# Design review: a nanobody against a DUF1801 protein

The target was a DUF1801 domain-containing protein from Alphaproteobacteria, possibly one domain of it: MSAPPVPEPVARTIARYPAPVATRLMEIRALIFAVAARTEGVGPLTEALKWGEPAYLTEASRSGTTIRLGATRSSPDAAAVLLNCRTSLVESFRAGFADVFAFEGNRAVIMPIAGPLPQAPLILCLRAALTYRRR

The starting nanobody was: QVQLQESGGGLVQAGGSLRLSCAASGISLSQSLVAWYRQTPGKQRERIAIILSEDGSLYVDSVKGRFTISRDDAKNTMYLQMNSLIPEDTAVYYCNLLSVVDHRLRQFWGRGTQVTVSS

In silico complex, binder last:
Amino acid sequence: MSAPPVPEPVARTIARYPAPVATRLMEIRALIFAVAARTEGVGPLTEALKWGEPAYLTEASRSGTTIRLGATRSSPDAAAVLLNCRTSLVESFRAGFADVFAFEGNRAVIMPIAGPLPQAPLILCLRAALTYRRR
Amino acid sequence: QVQLQESGGGLVQAGGSLRLSCAASGISLSQSLVAWYRQTPGKQRERIAIILSEDGSLYVDSVKGRFTISRDDAKNTMYLQMNSLIPEDTAVYYCNLLSVVDHRLRQFWGRGTQVTVSS
Repeated sequence: MSAPPVPEPVARTIARYPAPVATRLMEIRALIFAVAARTEGVGPLTEALKWGEPAYLTEASRSGTTIRLGATRSSPDAAAVLLNCRTSLVESFRAGFADVFAFEGNRAVIMPIAGPLPQAPLILCLRAALTYRRR
Repeated sequence: QVQLQESGGGLVQAGGSLRLSCAASGISLSQSLVAWYRQTPGKQRERIAIILSEDGSLYVDSVKGRFTISRDDAKNTMYLQMNSLIPEDTAVYYCNLLSVVDHRLRQFWGRGTQVTVSS
């Protein structure tokens, strides 16, 4: 199942990043929608800008926490998945994957710059975020 | 009740090969992140191989080029092919799954299988 067309404000924002980062952000966006479609109870996502960055919300189902896409100041040449720092997500992921991703604080999972996207661990992170509030 | 059972360990001479298997029940490998770890006495478990995508896996330097991790989702089984074994590979080998269970990331471990490489 392919991701929906990119809304113009989101597309414009992604286009402001360097081309390799923008490409990686589009790859992660596609993966977010794929994970949502394959995960029971997540339902449709709302795609919008939050704090000037692409954001993916489970407004209809209320199943998860907001996922944002961007880059960090410490690693401007790498795409990042940005998550609410009050969740356990980044902390849990750092404990197992510090040799796969870089991290900033308790909010950012930073993609490797070279090589293919490490899809398997990223899918788990995205699925955990999209179902974070299901109980 | 998730269960992981390793097999294929044993005694082998240096230069030899072994293929470890890990059968899973109670959880689907296709929705899990799969890895192999090993542990020598007095040291912590070390992740030595992990599948990152259909096209790539990550290995620690000490096994890169000699070990290959793979999976067969239809059989719900993961494997570790171990070639060109050296005495330093002697360890207990564990399969590991990471998955979202009850809406949280959870790890599952096998009981381990001993691999002993003699000179």

Residues are numbered sequentially along each chain, not by an antibody scheme. The site was a largely helical surface, with target F93, F97, P121 and L124 forming a hydrophobic patch bordered by D99, R127 and R134. The binder reached it with all three CDRs and with framework R47, which formed a salt bridge to target D99.

All structures and binding outcomes here were predicted by computer, not measured. Each mutant was compared with the baseline, the best design up to that point.

## 1. H103G

H103, in the binder's CDR3, rested against target R134. Replacing it with glycine gave a large predicted gain and a new baseline. G103 only grazed target A128, T131 and Y132, while binder V100 picked up target L124. Removing the side chain may have relieved crowding or freed the loop to settle.

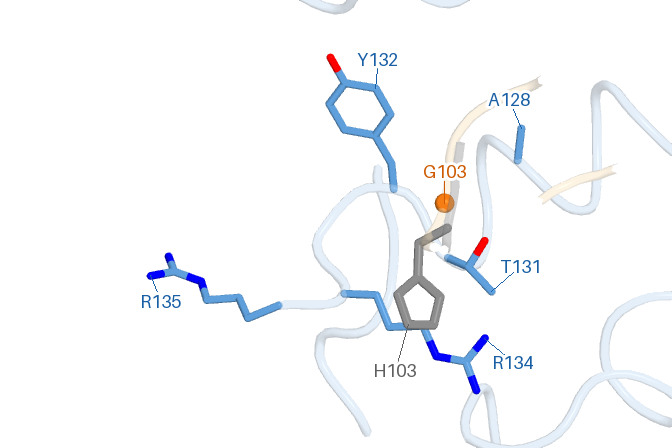
H103G near target A128, T131, Y132, R134 and R135, with the old side chain gray, the new one orange and target residues blue. Throughout, dashed lines are the polar contacts of just the one model drawn; a bond that most other predictions lack is treated as absent in the text.

## 2. Q31K, L58K, G103H

Q31 in CDR1 lightly touched target L124 and R127, L58 in CDR2 brushed target D99 and V100, and G103 skimmed target A128, T131 and Y132. The modelled interaction got much weaker, and the mutant was dropped. K31 made a backbone hydrogen bond to target R127, K58 bonded to the target D99 backbone, and H103 met target R134 and R135. Restoring histidine plausibly hurt, though the lysines may have contributed.

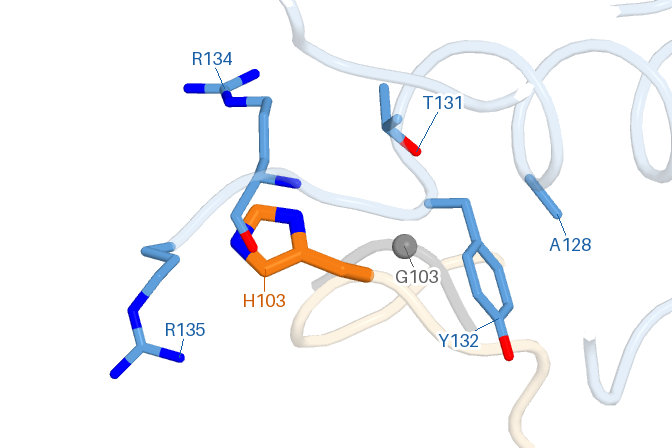
G103H beside target A128, T131, Y132, R134 and R135.

## 3. G103E

Glutamate replaced the glycine lying lightly against target A128, T131 and Y132. The predicted loss was large, so glycine stayed. The complex could not be modelled reliably, leaving no contacts to interpret. Together with the histidine result, this suggested that the position disfavors bulk, even an acid near target R134.

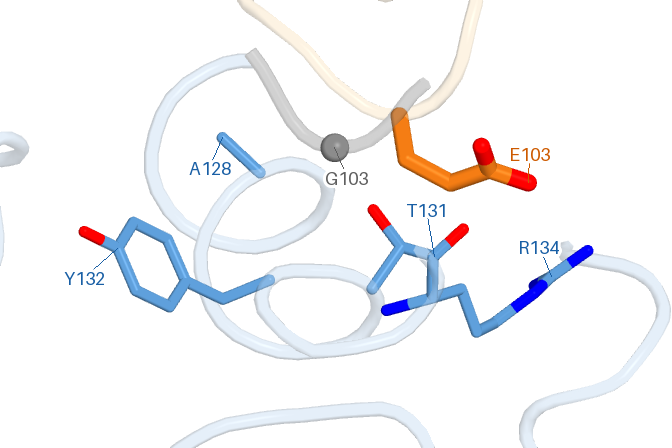
G103E with target A128, T131, Y132 and R134.

## 4. Q31W, V100I, R104Y

Q31 brushed target L124 and R127. In CDR3, V100 sat against target L124, R127 and A128, and R104 leaned on target Y132 and hydrogen-bonded to its backbone. The combination was predicted to be harmful and was set aside. W31 reached target R38 and R127, I100 kept valine's partners, and Y104 traded Y132 for R135. Losing the Y132 bond may have mattered, but no substitution was tested alone.

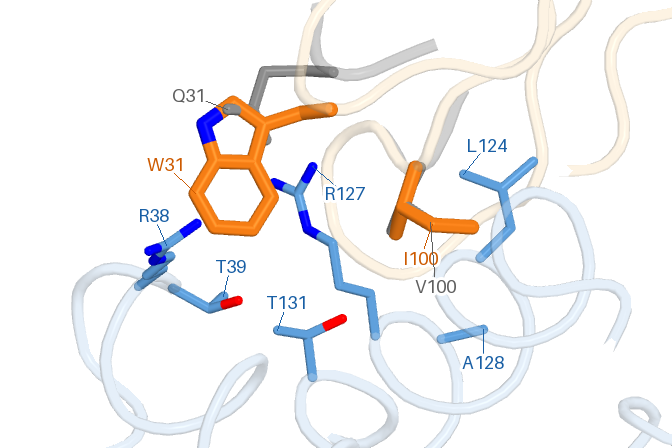
V100I and Q31W among target R38, T39, L124, R127, A128 and T131.

## 5. S53Y

S53 in CDR2 made slight contact with target L117, Q119 and A120. With tyrosine, the modelled interaction got weaker, and serine was kept. The ring lay against target P116, L117 and P118, so the added contact did not explain the loss.

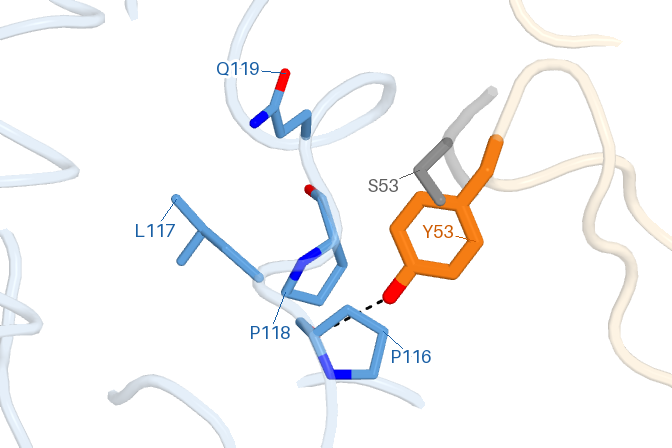
S53Y beside target P116, L117, P118 and Q119.

## 6. L58I, L98F, S99L

L58 skimmed target D99 and V100. In CDR3, L98 pressed against target F97 and L124, and S99 brushed L124. Predicted binding hardly moved, and the baseline stood. I58 and L99 remained marginal, while F98 covered target G96 and F97. Binder I50 and L105 gained F97, but L105 lost L124, so the shifts may have cancelled out.

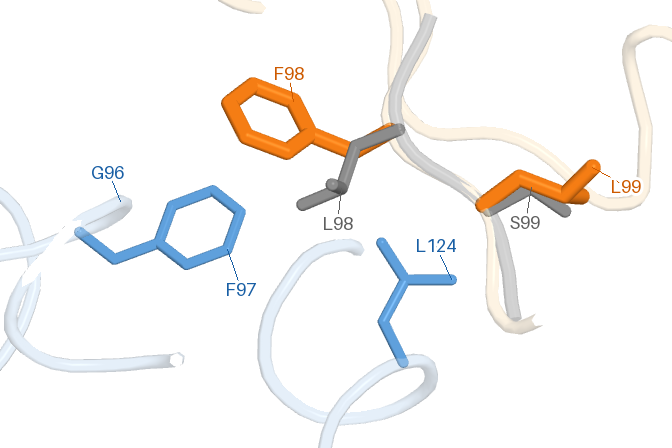
L98F and S99L near target G96, F97 and L124.

## 7. L105I

L105 in CDR3 lay against target S92, F93 and L124. Isoleucine was predicted to be harmless but offered no advantage, so leucine remained. I105 kept F93 and L124 and exchanged S92 for A128, suggesting that either shape could cover this hydrophobic surface.

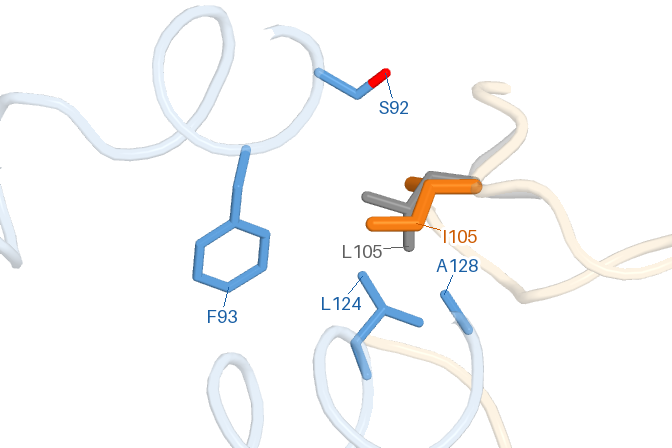
L105I with target S92, F93, L124 and A128.

## 8. L52I

L52 in CDR2 nestled against target V100, P118 and P121, and its backbone hydrogen-bonded to those of target Q119 and A120. The substitution brought a predicted loss and was rejected. I52 kept the prolines and backbone bonds but lost target V100, perhaps because branching near the backbone altered its reach. Binder R104 also came close to the like-charged target R135.

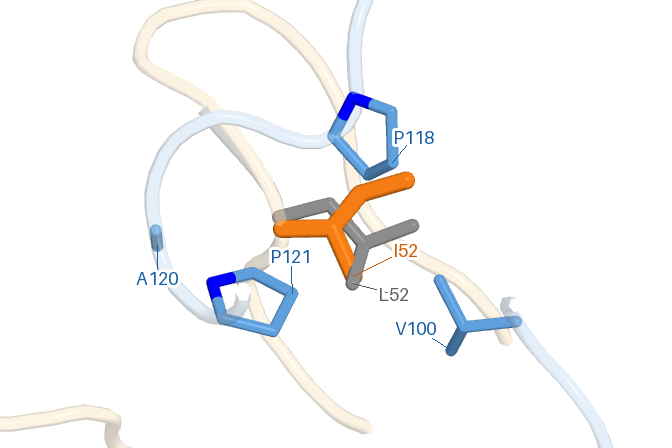
L52I among target V100, P118, A120 and P121.

## 9. L33V

L33 in CDR1 sat among target F97, A120, P121 and L124. The modelled interaction got stronger with valine, which entered the baseline. V33 kept all those partners, while binder I50 gained target F97 and binder L98 lost target L124. A smaller hydrophobic side chain probably fitted this space more comfortably.

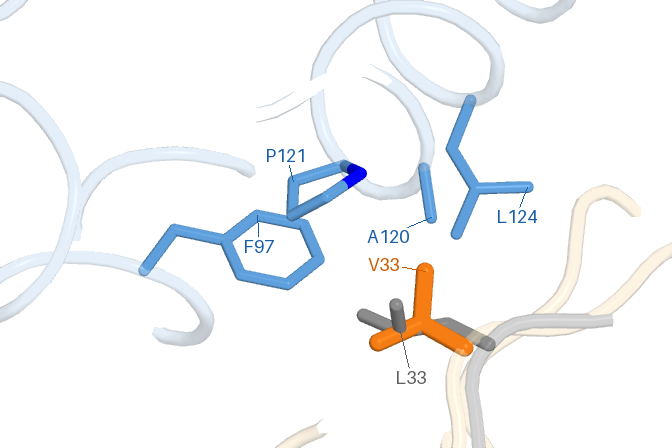
L33V among target F97, A120, P121 and L124.

## 10. L52P

Proline replaced the leucine touching target V100, P118 and P121. It was predicted to be harmful, and L52 stayed. The backbone bonding to target Q119 and A120 survived, but target V100 was lost, as with isoleucine. Reach again seemed the likely problem.

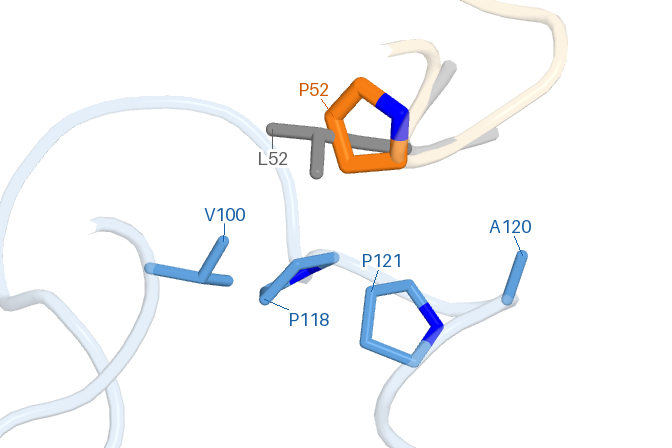
L52P with target V100, P118, A120 and P121.

## 11. V100Q

Binder V100 rested against target L124, R127 and A128. Glutamine produced a large predicted loss and was discarded. Q100 kept those neighbors and even added a hydrogen bond to target T131. That bond probably could not repay the cost of putting a longer, polar side chain on a mostly nonpolar surface.

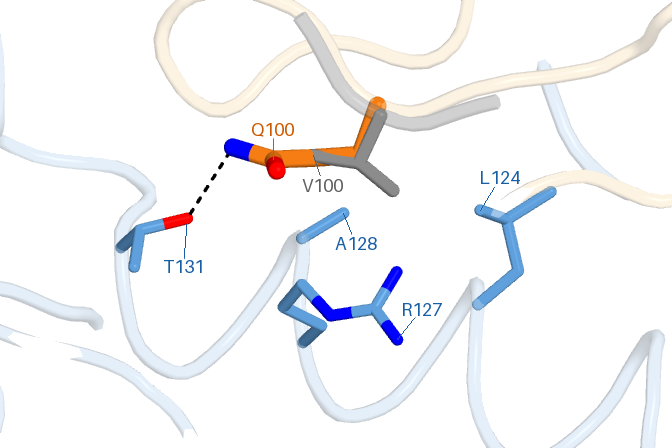
V100Q beside target L124, R127, A128 and T131.

## 12. L98F

Binder L98 now lay over target G96 and F97. Phenylalanine on its own left the modelled interaction essentially unchanged and was not adopted. It touched the same residues, so the ring apparently had room but nothing further to gain.

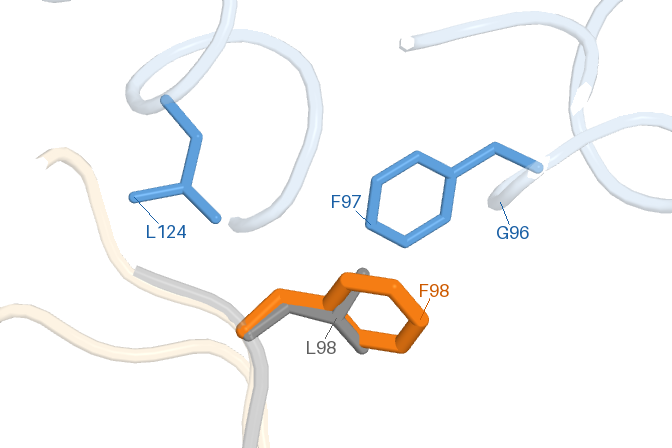
L98F near target G96, F97 and L124.

## 13. L52M

Methionine took the place of the leucine contacting target V100, P118 and P121. The predicted effect was neutral, and the baseline kept leucine. M52 reached all these residues and kept the backbone bond to target A120, though not to Q119. Unlike isoleucine and proline, it held target V100, supporting the idea that this contact matters.

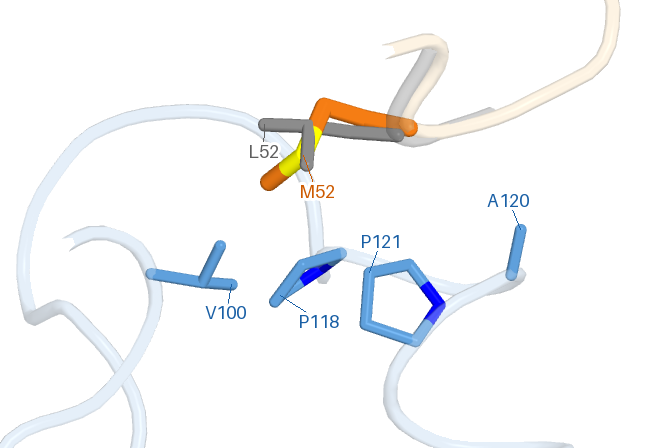
L52M among target V100, P118, A120 and P121.

## 14. Q31E, G56D, S99N

Q31 brushed target L124 and R127, G56 in CDR2 had no consistent partner, and S99 grazed target L124. Together the substitutions were predicted to be helpful, and all entered the baseline. E31 formed a salt bridge with target R127, N99 hydrogen-bonded to the same arginine, and D56 lightly touched target P116. Complementing R127 was a plausible cause, but no single substitution could be credited.

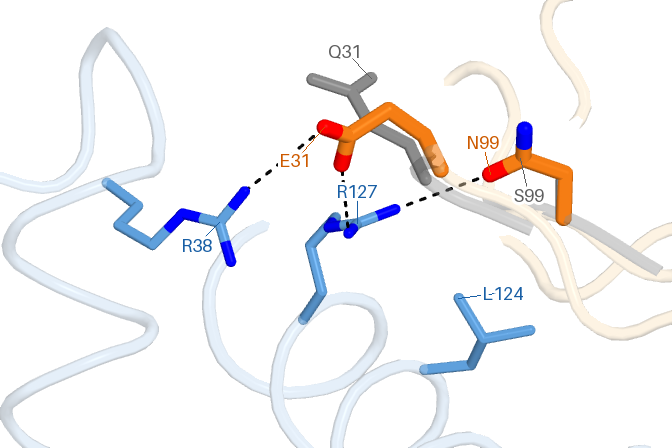
Q31E and S99N around target R38, L124 and R127.

## 15. V33M

Binder V33 was surrounded by target F97, A120, P121 and L124. The modelled interaction got far weaker with methionine, so valine was retained. M33 had the same partners, but binder L52 lost target P118 and its backbone bond to Q119, and binder L98 shifted from target G96 toward L124. The longer side chain probably pushed its neighbors out of place.

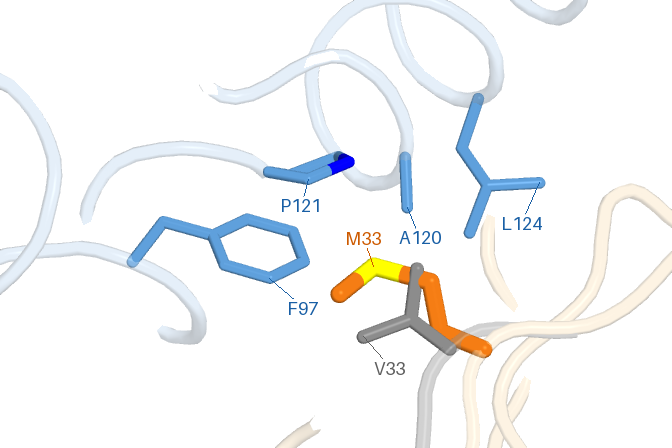
V33M among target F97, A120, P121 and L124.

## 16. N99R

Binder N99 hydrogen-bonded to target R127. Arginine gave no clear predicted gain or loss, and asparagine stayed. R99 only grazed target L124, the salt bridge from binder E31 disappeared, and binder V33 lost target F97. These losses sat oddly with the neutral result and cast doubt on how much the R127 bonds contributed.

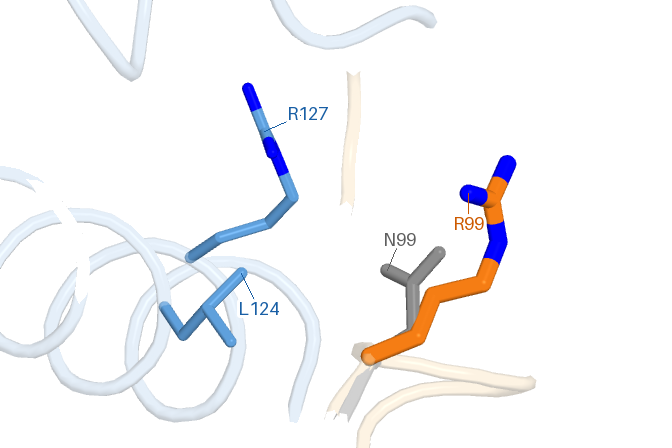
N99R near target L124 and R127.

## 17. D102A

D102 in CDR3 made slight contact with target R134. Alanine was predicted to be harmless, without improving on the baseline, and was not kept. A102 touched R134 just as lightly, suggesting that the acid had added little.

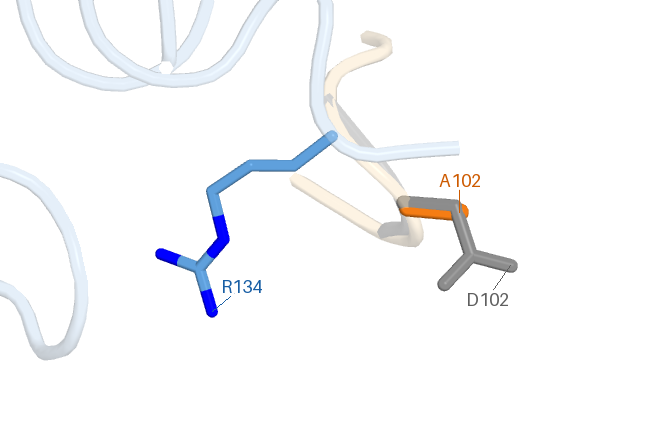
D102A beside target R134.

## The final design

Mutant 14 was the best overall, combining Q31E, L33V, G56D, S99N and H103G. It showed a large predicted gain over the start, with a confidently modelled interface.

Its sequence was: QVQLQESGGGLVQAGGSLRLSCAASGISLSESVVAWYRQTPGKQRERIAIILSEDDSLYVDSVKGRFTISRDDAKNTMYLQMNSLIPEDTAVYYCNLLNVVDGRLRQFWGRGTQVTVSS

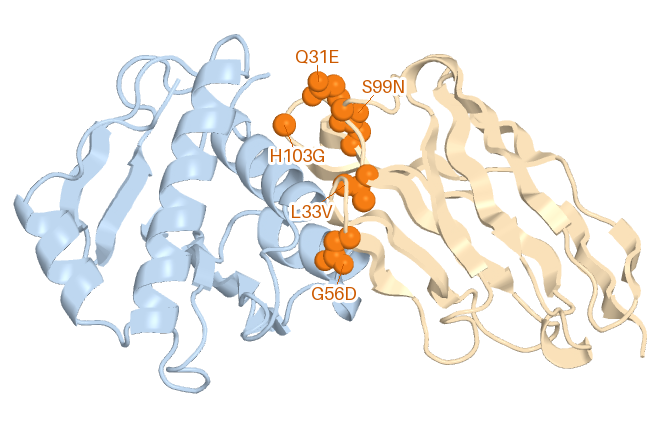
The final complex, with the target pale blue, the binder pale orange and side chains that differ from the start shown as orange spheres.

## What the predictions favor

The predictions favored closely fitted hydrophobic side chains over the target's F93, F97, P121 and L124 patch. Binder position 33 did best with compact valine, and position 52 with leucine or methionine, which reached target V100 while the backbone bonded to A120. Valine suited binder position 100. Position 98 accepted leucine or phenylalanine, and position 105 leucine or isoleucine. Glycine was strongly preferred at 103.

Around the rim, binder R47 paired with target D99 and binder R104 bonded to the target Y132 backbone, though neither was tested alone. Binder E31 and N99 engaged target R127, but were favored only as a set with D56.

The binder substitutions to avoid, by these predictions, were longer side chains at 33, isoleucine or proline at 52, tyrosine at 53, glutamine at 100, and histidine or glutamate at 103. Added contacts did not reliably improve predicted binding, and both gains from single substitutions came from making a side chain smaller.